Editing a minibinder against a SocA-like antitoxin

The target, an antitoxin SocA-like Panacea domain-containing protein from Endomicrobiia: MNFKKLMQIVNYILAKYNYELNYTKLIKLLYIADRECLLKYDFAISGDSYCSMPQGPVLSNLYDFIRNINYPKPEQIEFNSAFYKNGYHLISRLENKCVYDELCDAEISILDDVDAKYHDKDWTYLVDNIVHKFPEWDKNASNFNTSYPLPKQVILRNLNKTEKEIKAIIETEESLSQVEENLKAKGLV

The starting binder, 67 residues long: DEYERLRKIVEAVFEQLRAEDGDVELDEDDLDQATDAVDESRKGDPSPRALIRMIFFMIFEIRRRRA

Here is the predicted structure of the unmutated complex.
Amino acid sequence: MNFKKLMQIVNYILAKYNYELNYTKLIKLLYIADRECLLKYDFAISGDSYCSMPQGPVLSNLYDFIRNINYPKPEQIEFNSAFYKNGYHLISRLENKCVYDELCDAEISILDDVDAKYHDKDWTYLVDNIVHKFPEWDKNASNFNTSYPLPKQVILRNLNKTEKEIKAIIETEESLSQVEENLKAKGLV
Amino acid sequence: DEYERLRKIVEAVFEQLRAEDGDVELDEDDLDQATDAVDESRKGDPSPRALIRMIFFMIFEIRRRRA
Repeated sequence: MNFKKLMQIVNYILAKYNYELNYTKLIKLLYIADRECLLKYDFAISGDSYCSMPQGPVLSNLYDFIRNINYPKPEQIEFNSAFYKNGYHLISRLENKCVYDELCDAEISILDDVDAKYHDKDWTYLVDNIVHKFPEWDKNASNFNTSYPLPKQVILRNLNKTEKEIKAIIETEESLSQVEENLKAKGLV
Repeated sequence: DEYERLRKIVEAVFEQLRAEDGDVELDEDDLDQATDAVDESRKGDPSPRALIRMIFFMIFEIRRRRA
């Protein structure tokens, strides 16, 4: 997972809410955006891992950073220098001092579209009407008040990708490292 | 010049894809289009991984328009 990109994604959404937002809504918007990007482009925006929780799917690493679980690891300290929690809200310290150089126009377009659709909806609307309706959400998370891993392959199946397509998507994602190595060998990066 | 470096990066990605899949239809116009799009969308100094993902998104768009 690209930690710098995750921080930029968080700040990009927070900017639409004057740099303060209920973090349950933040997480649900980002899950919906990742799901849309997987549907359209076969890549998630965040690159986070997912769990089914009682309030719906979550971005596991982002949720841990918000909860300060990774303290005192360097990434948690960096996250805390950029954001802080006040009650159930996440607040940006970065504000307009963020350059979004890890995000491409396609990813920004998806973030904008998802926010435009749900901007005026609170977190309870998103939980009750949107993310609890996704077939990949494991209802046992609510039934037993616990969390269950949510593999990307399960999400892709529920987006109607075939097993052949899912295999190709995973292989392409793995090939990014090989592409980066080849570019380094050529002195291009 | 930064544009020329970017063009070489896009070309190297195209060449690797052609070598891995002989059915890949990516030509010189696609190379120019992808390079221009990535150059216009850049917002500072993207990491190599971000840059490669931008190129892959452009490849998906080119292929989708042909499907």

The binder's first helix lies along the target's Val179, Leu183 and Leu188. A binder loop passes the target's acidic Asp101, Glu102 and Asp105, and the third helix meets its Tyr41, Phe43 and Cys104. Every structure and binding effect here is computed, with nothing measured. Each candidate edits the parent sequence, the best design so far, which stays unless a replacement is stated.

What happens when the binder's third helix takes phenylalanine 57 to tyrosine and phenylalanine 60 to arginine? Prediction: affinity is essentially unchanged. Tyr57 keeps most of its packing and adds a hydrogen bond to target Glu107, while Arg60 forms a salt bridge with target Asp42. Binder Arg53 loses its bridge to Glu107, perhaps offsetting the gains.

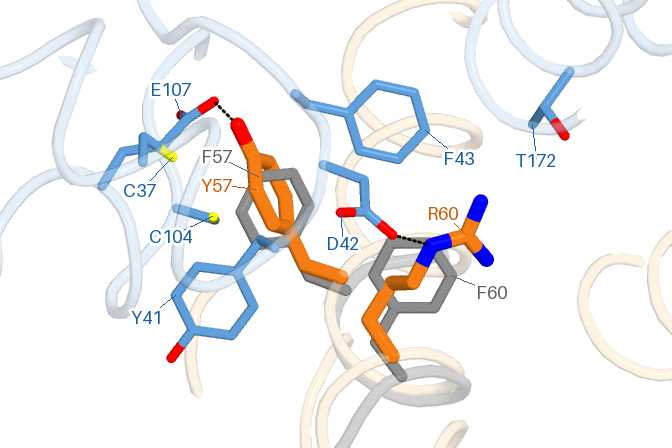
Phenylalanine 57 to tyrosine and phenylalanine 60 to arginine (old side chains gray, new orange) beside target Tyr41, Asp42 and Glu107 (blue). Only one of the repeated predictions is pictured each time, with dashes for its possible hydrogen bonds; the text follows the consensus of the predictions, so the two can differ.

How does the binder loop take lysine 43 to tyrosine and glycine 44 to isoleucine? Prediction: affinity falls. Uncharged Tyr43 still touches target Ile108 but gives up lysine's packing on Tyr100 and salt bridge with Asp105. Ile44 finds no steady partner to compensate.

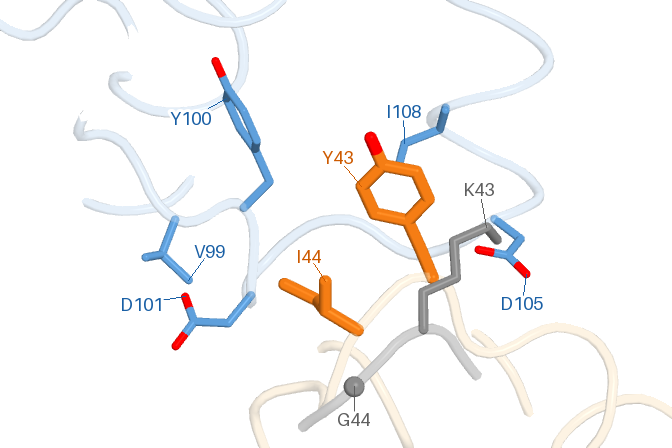
Lysine 43 to tyrosine and glycine 44 to isoleucine near target Tyr100, Asp105 and Ile108, with the old binder overlaid on the new pose.

What about aspartate 45 to glutamate in the loop, with isoleucine 52 to valine in the third helix? Prediction: binding holds about level. Residue 45 bonds to target Asp101 through its backbone, which either side chain allows. The shorter Val52 keeps target Leu176 and Val179 but no longer reaches Glu180 or Leu183.

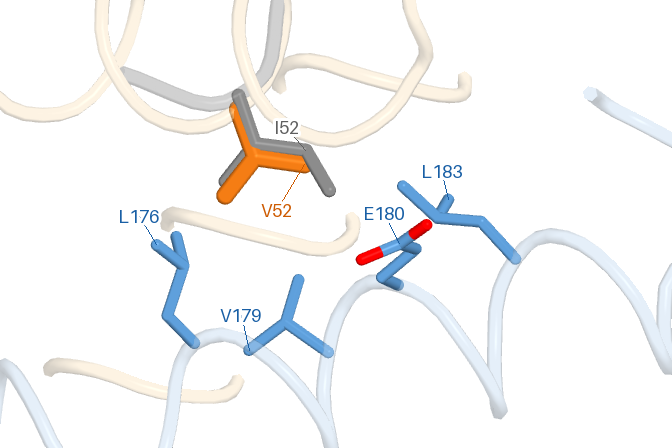
Isoleucine 52 to valine among target Leu176, Val179, Glu180 and Leu183.

Do arginine 49 to histidine and arginine 64 to asparagine, both in the third helix, matter? Prediction: the candidate matches its parent in silico. Arg49 only grazes the target, whereas His49 hydrogen-bonds to its Asn2 and rests on Leu176. Asn64 drops the bond to target Lys40's backbone, so the changes may cancel.

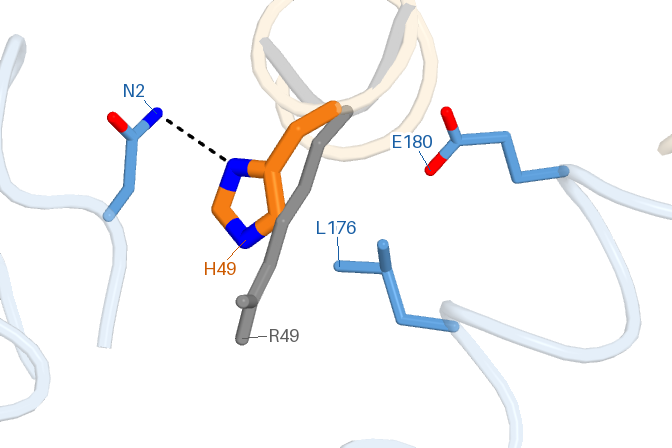
Arginine 49 to histidine near target Asn2, Leu176 and Glu180.

What follows from methionine 54 to glutamate in that helix, with phenylalanine 60 to arginine? Prediction: the candidate is expected to be a stronger binder and becomes the parent sequence. Glu54 keeps methionine's contact with target Cys104 and adds hydrogen bonds to the backbone of Asp105 and Ala106. Backbone NH groups suit a carboxylate, which may outweigh repulsion from Asp105. Arg60 again pairs with target Asp42, and neither edit is tested alone.

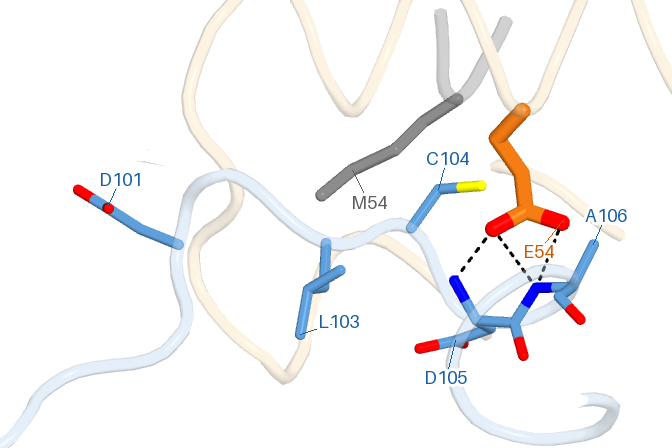
Methionine 54 to glutamate beside target Cys104, Asp105 and Ala106.

How do arginine 53 to alanine and phenylalanine 56 to methionine fare in the same helix? Prediction: the pair is predicted to impair binding. Ala53 loses the salt bridge to target Glu107, the backbone bond to Ala44 and the packing on Phe43. Met56 keeps target Phe43 but loses Thr172. Either edit could be responsible.

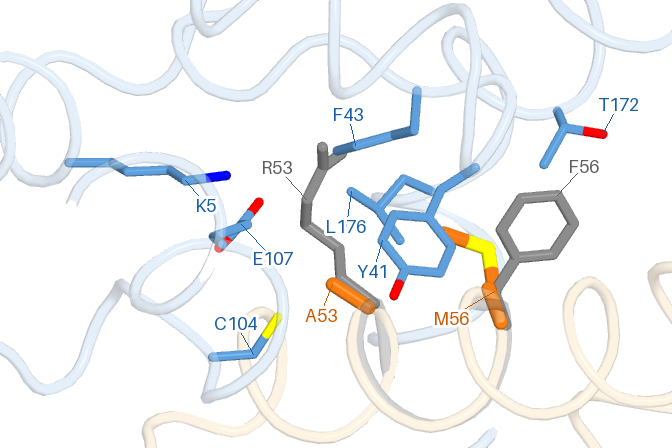
Arginine 53 to alanine and phenylalanine 56 to methionine near target Phe43, Glu107 and Thr172.

And alanine 50 to glycine with glutamate 54 to histidine? Prediction: affinity falls sharply. In the parent, Ala50 sits against target Glu102 and Cys104, and Glu54 bonds to the adjoining backbone. Glycine tends to loosen helices and histidine lacks the carboxylate, but the candidate has no reliable modelled placement, so these explanations are tentative.

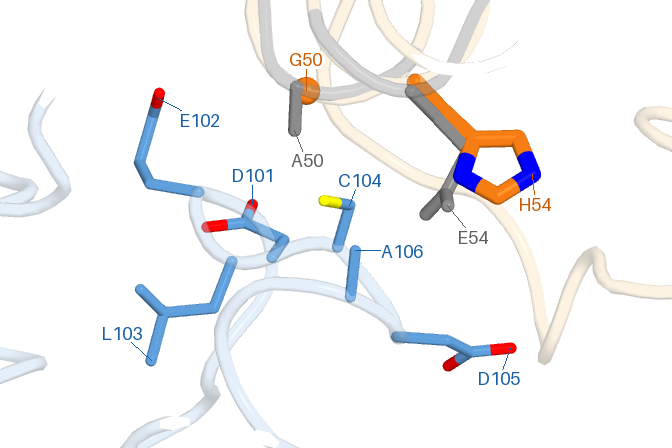
Alanine 50 to glycine and glutamate 54 to histidine, with target Glu102, Cys104, Asp105 and Ala106.

What comes of alanine 50 to tryptophan and phenylalanine 56 to asparagine? Prediction: the candidate is expected to be a much weaker binder. Trp50 touches target Glu102 but loses Cys104, and polar Asn56 leaves target Phe43 and Thr172 for Leu176. Bulk at a snug position, loss of an aromatic ring, or both may be the cause.

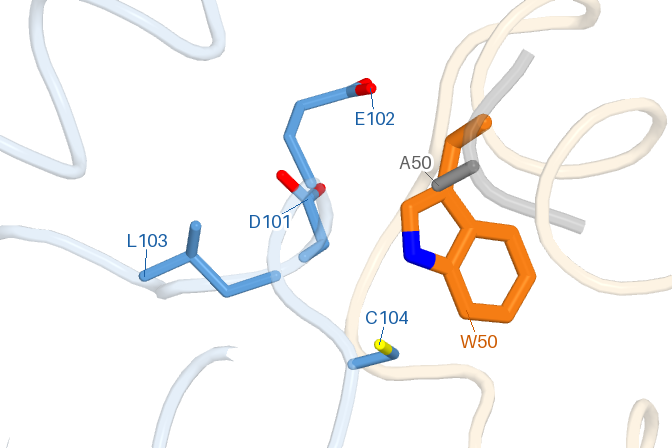
Alanine 50 to tryptophan beside target Glu102 and Cys104.

Where do glutamate 20 to leucine, in the first helix, and arginine 53 to asparagine lead? Prediction: affinity stays about the same. Leu20 trades a hydrogen bond with target Ser175 for packing on Glu171 and Thr172. Asn53 loses the bridge to target Glu107 but also removes a positive charge near Lys5. Arg53 therefore seems replaceable, at least alongside Leu20.

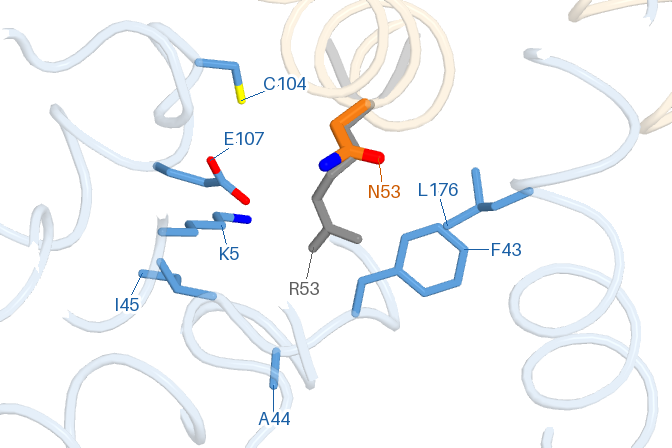
Arginine 53 to asparagine near target Lys5, Phe43 and Glu107.

How does the loop respond to proline 46 to methionine and serine 47 to lysine? Prediction: affinity rises, and both edits enter the parent sequence. Proline hardly meets the target, while Met46 packs on its Cys104. Lys47 keeps the backbone pairing with target Asp101 and replaces serine's other hydrogen bonds with a salt bridge to it. Binder Arg42 also gains a bridge to target Asp105, so charge matching plausibly contributes.

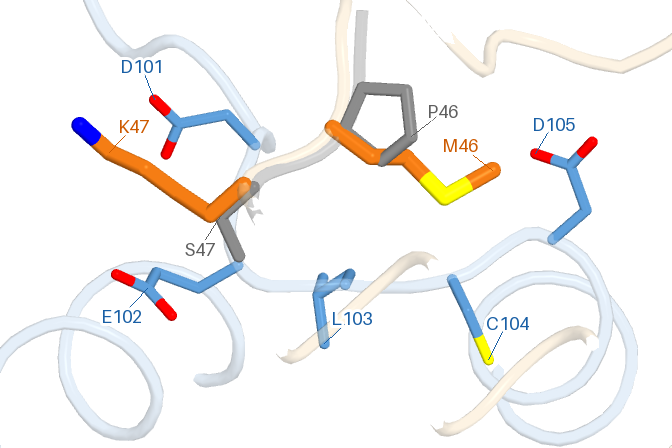
Proline 46 to methionine and serine 47 to lysine beside target Asp101, Glu102 and Cys104.

What is the effect of aspartate 45 to glutamine with phenylalanine 57 to alanine? Prediction: binding is little changed. Residue 45 only brushes target Asp101 either way. Ala57 keeps target Tyr41 and Phe43 but loses Cys37, Cys104, Ala106 and Glu107. The contacts do not explain why this costs so little.

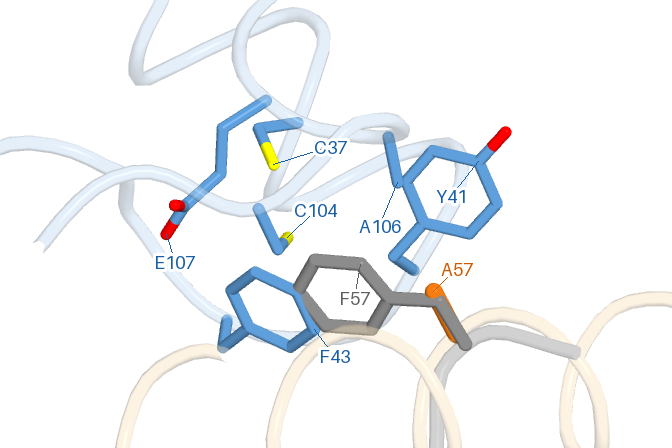
Phenylalanine 57 to alanine among target Tyr41, Phe43, Cys104 and Glu107.

What about arginine 5 to histidine in the first helix, arginine 42 to lysine in the loop, and phenylalanine 57 to glycine? Prediction: the candidate underperforms in silico. His5 preserves the contacts with target Leu188. Lys42 loses arginine's bonds to target Leu103 and Asp105, and Gly57 scarcely reaches Tyr41 or Phe43. The lost loop bonds or a more flexible helix could be to blame.

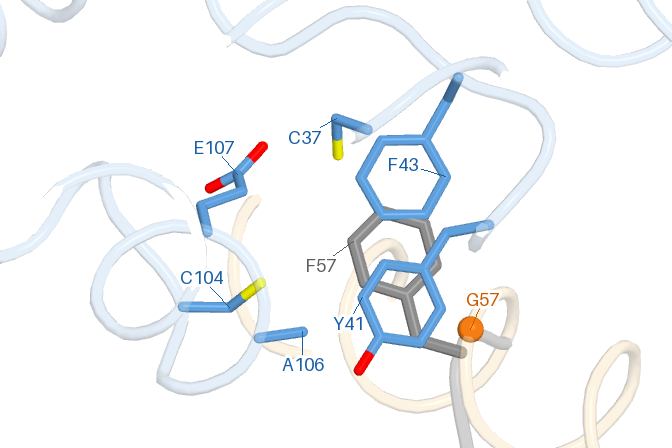
Phenylalanine 57 to glycine near target Tyr41, Phe43 and Cys104.

How do alanine 12 to isoleucine and glutamate 20 to asparagine in the first helix fare with aspartate 45 to glutamine? Prediction: they are predicted to improve binding, and all three join the parent sequence. The larger Ile12 extends packing from target Leu183 to Lys186. Asn20 keeps the hydrogen bond to target Ser175, adds one to Thr172 and lies against Glu171 without a like charge. Gln45 stays peripheral, so the helix edits seem the likelier contributors.

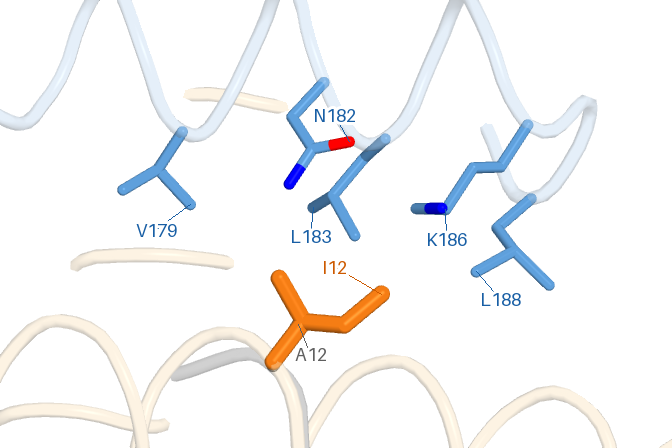
Alanine 12 to isoleucine beside target Leu183 and Lys186.

What happens with methionine 46 to arginine and phenylalanine 56 to methionine? Prediction: affinity drops. Arg46 gives up the packing on target Cys104 and forms no salt bridge despite the acids nearby. Met56 again loses target Thr172. Both edits thin the packing, and their effects cannot be separated.

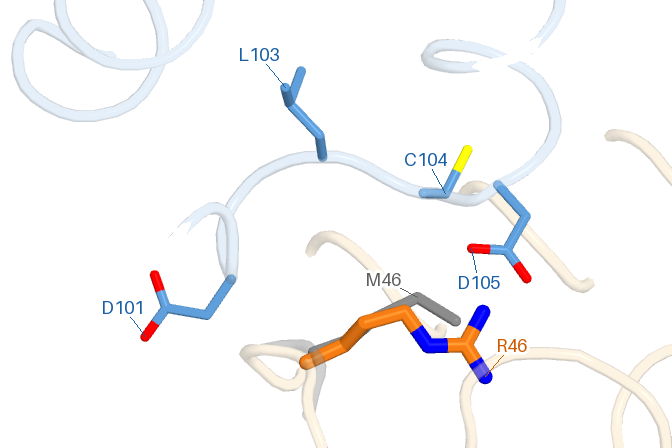
Methionine 46 to arginine near target Asp101, Cys104 and Asp105.

What results from glycine 22 to phenylalanine, just past the first helix, with lysine 47 to serine and phenylalanine 57 to histidine? Prediction: the candidate is expected to be a weaker binder. Phe22 makes new contacts with target Ala168, Ile169 and Thr172. However, Ser47 loses the salt bridge to target Asp101, and His57 loses Cys104 and Glu107. Since alanine at 57 is tolerated, lost packing there is a doubtful explanation by itself.

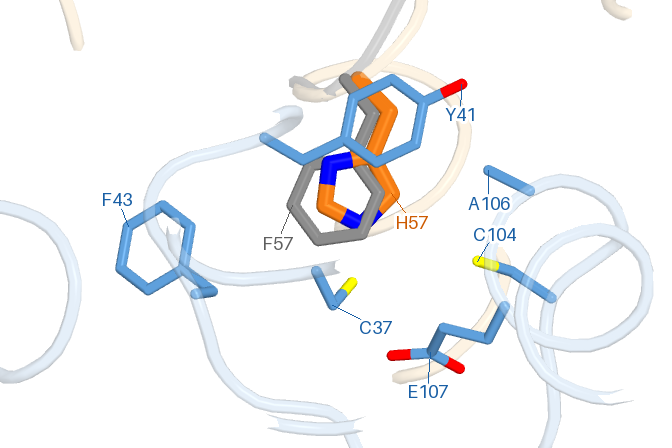
Phenylalanine 57 to histidine among target Tyr41, Phe43, Cys104 and Glu107.

The best design carries Ile12, Asn20, Gln45, Met46, Lys47, Glu54 and Arg60. It far outperforms the start in silico, with a confidently modelled interface: DEYERLRKIVEIVFEQLRANDGDVELDEDDLDQATDAVDESRKGQMKPRALIREIFFMIREIRRRRA

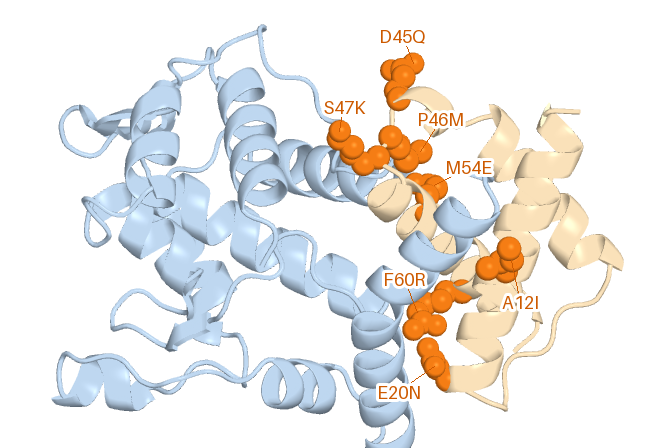
The final complex, with the target pale blue, the binder pale orange and side chains that differ from the start as orange spheres.

What does this target want? Because edits come in groups, the preferences are inferences. In the binder's first helix, the predictions favor hydrophobic residues at 9 and 12 against target Leu183, and a neutral hydrogen-bonding residue at 20 for Thr172 and Ser175. In the loop, they favor Arg42 and Lys47 facing target Asp105 and Asp101, with nonpolar Met46 on Cys104. In the third helix, they favor small Ala50, Glu54 against the target backbone, aromatic Phe56 on target Phe43 and Thr172, and Arg60 opposite target Asp42.

Binder positions 45, 49, 52 and 64 appear tolerant, and 57 accepts tyrosine or alanine. The predictions argue against glycine in the third helix, bulk at 50, replacing Phe56, and removing the loop's salt bridges to the target's acidic patch.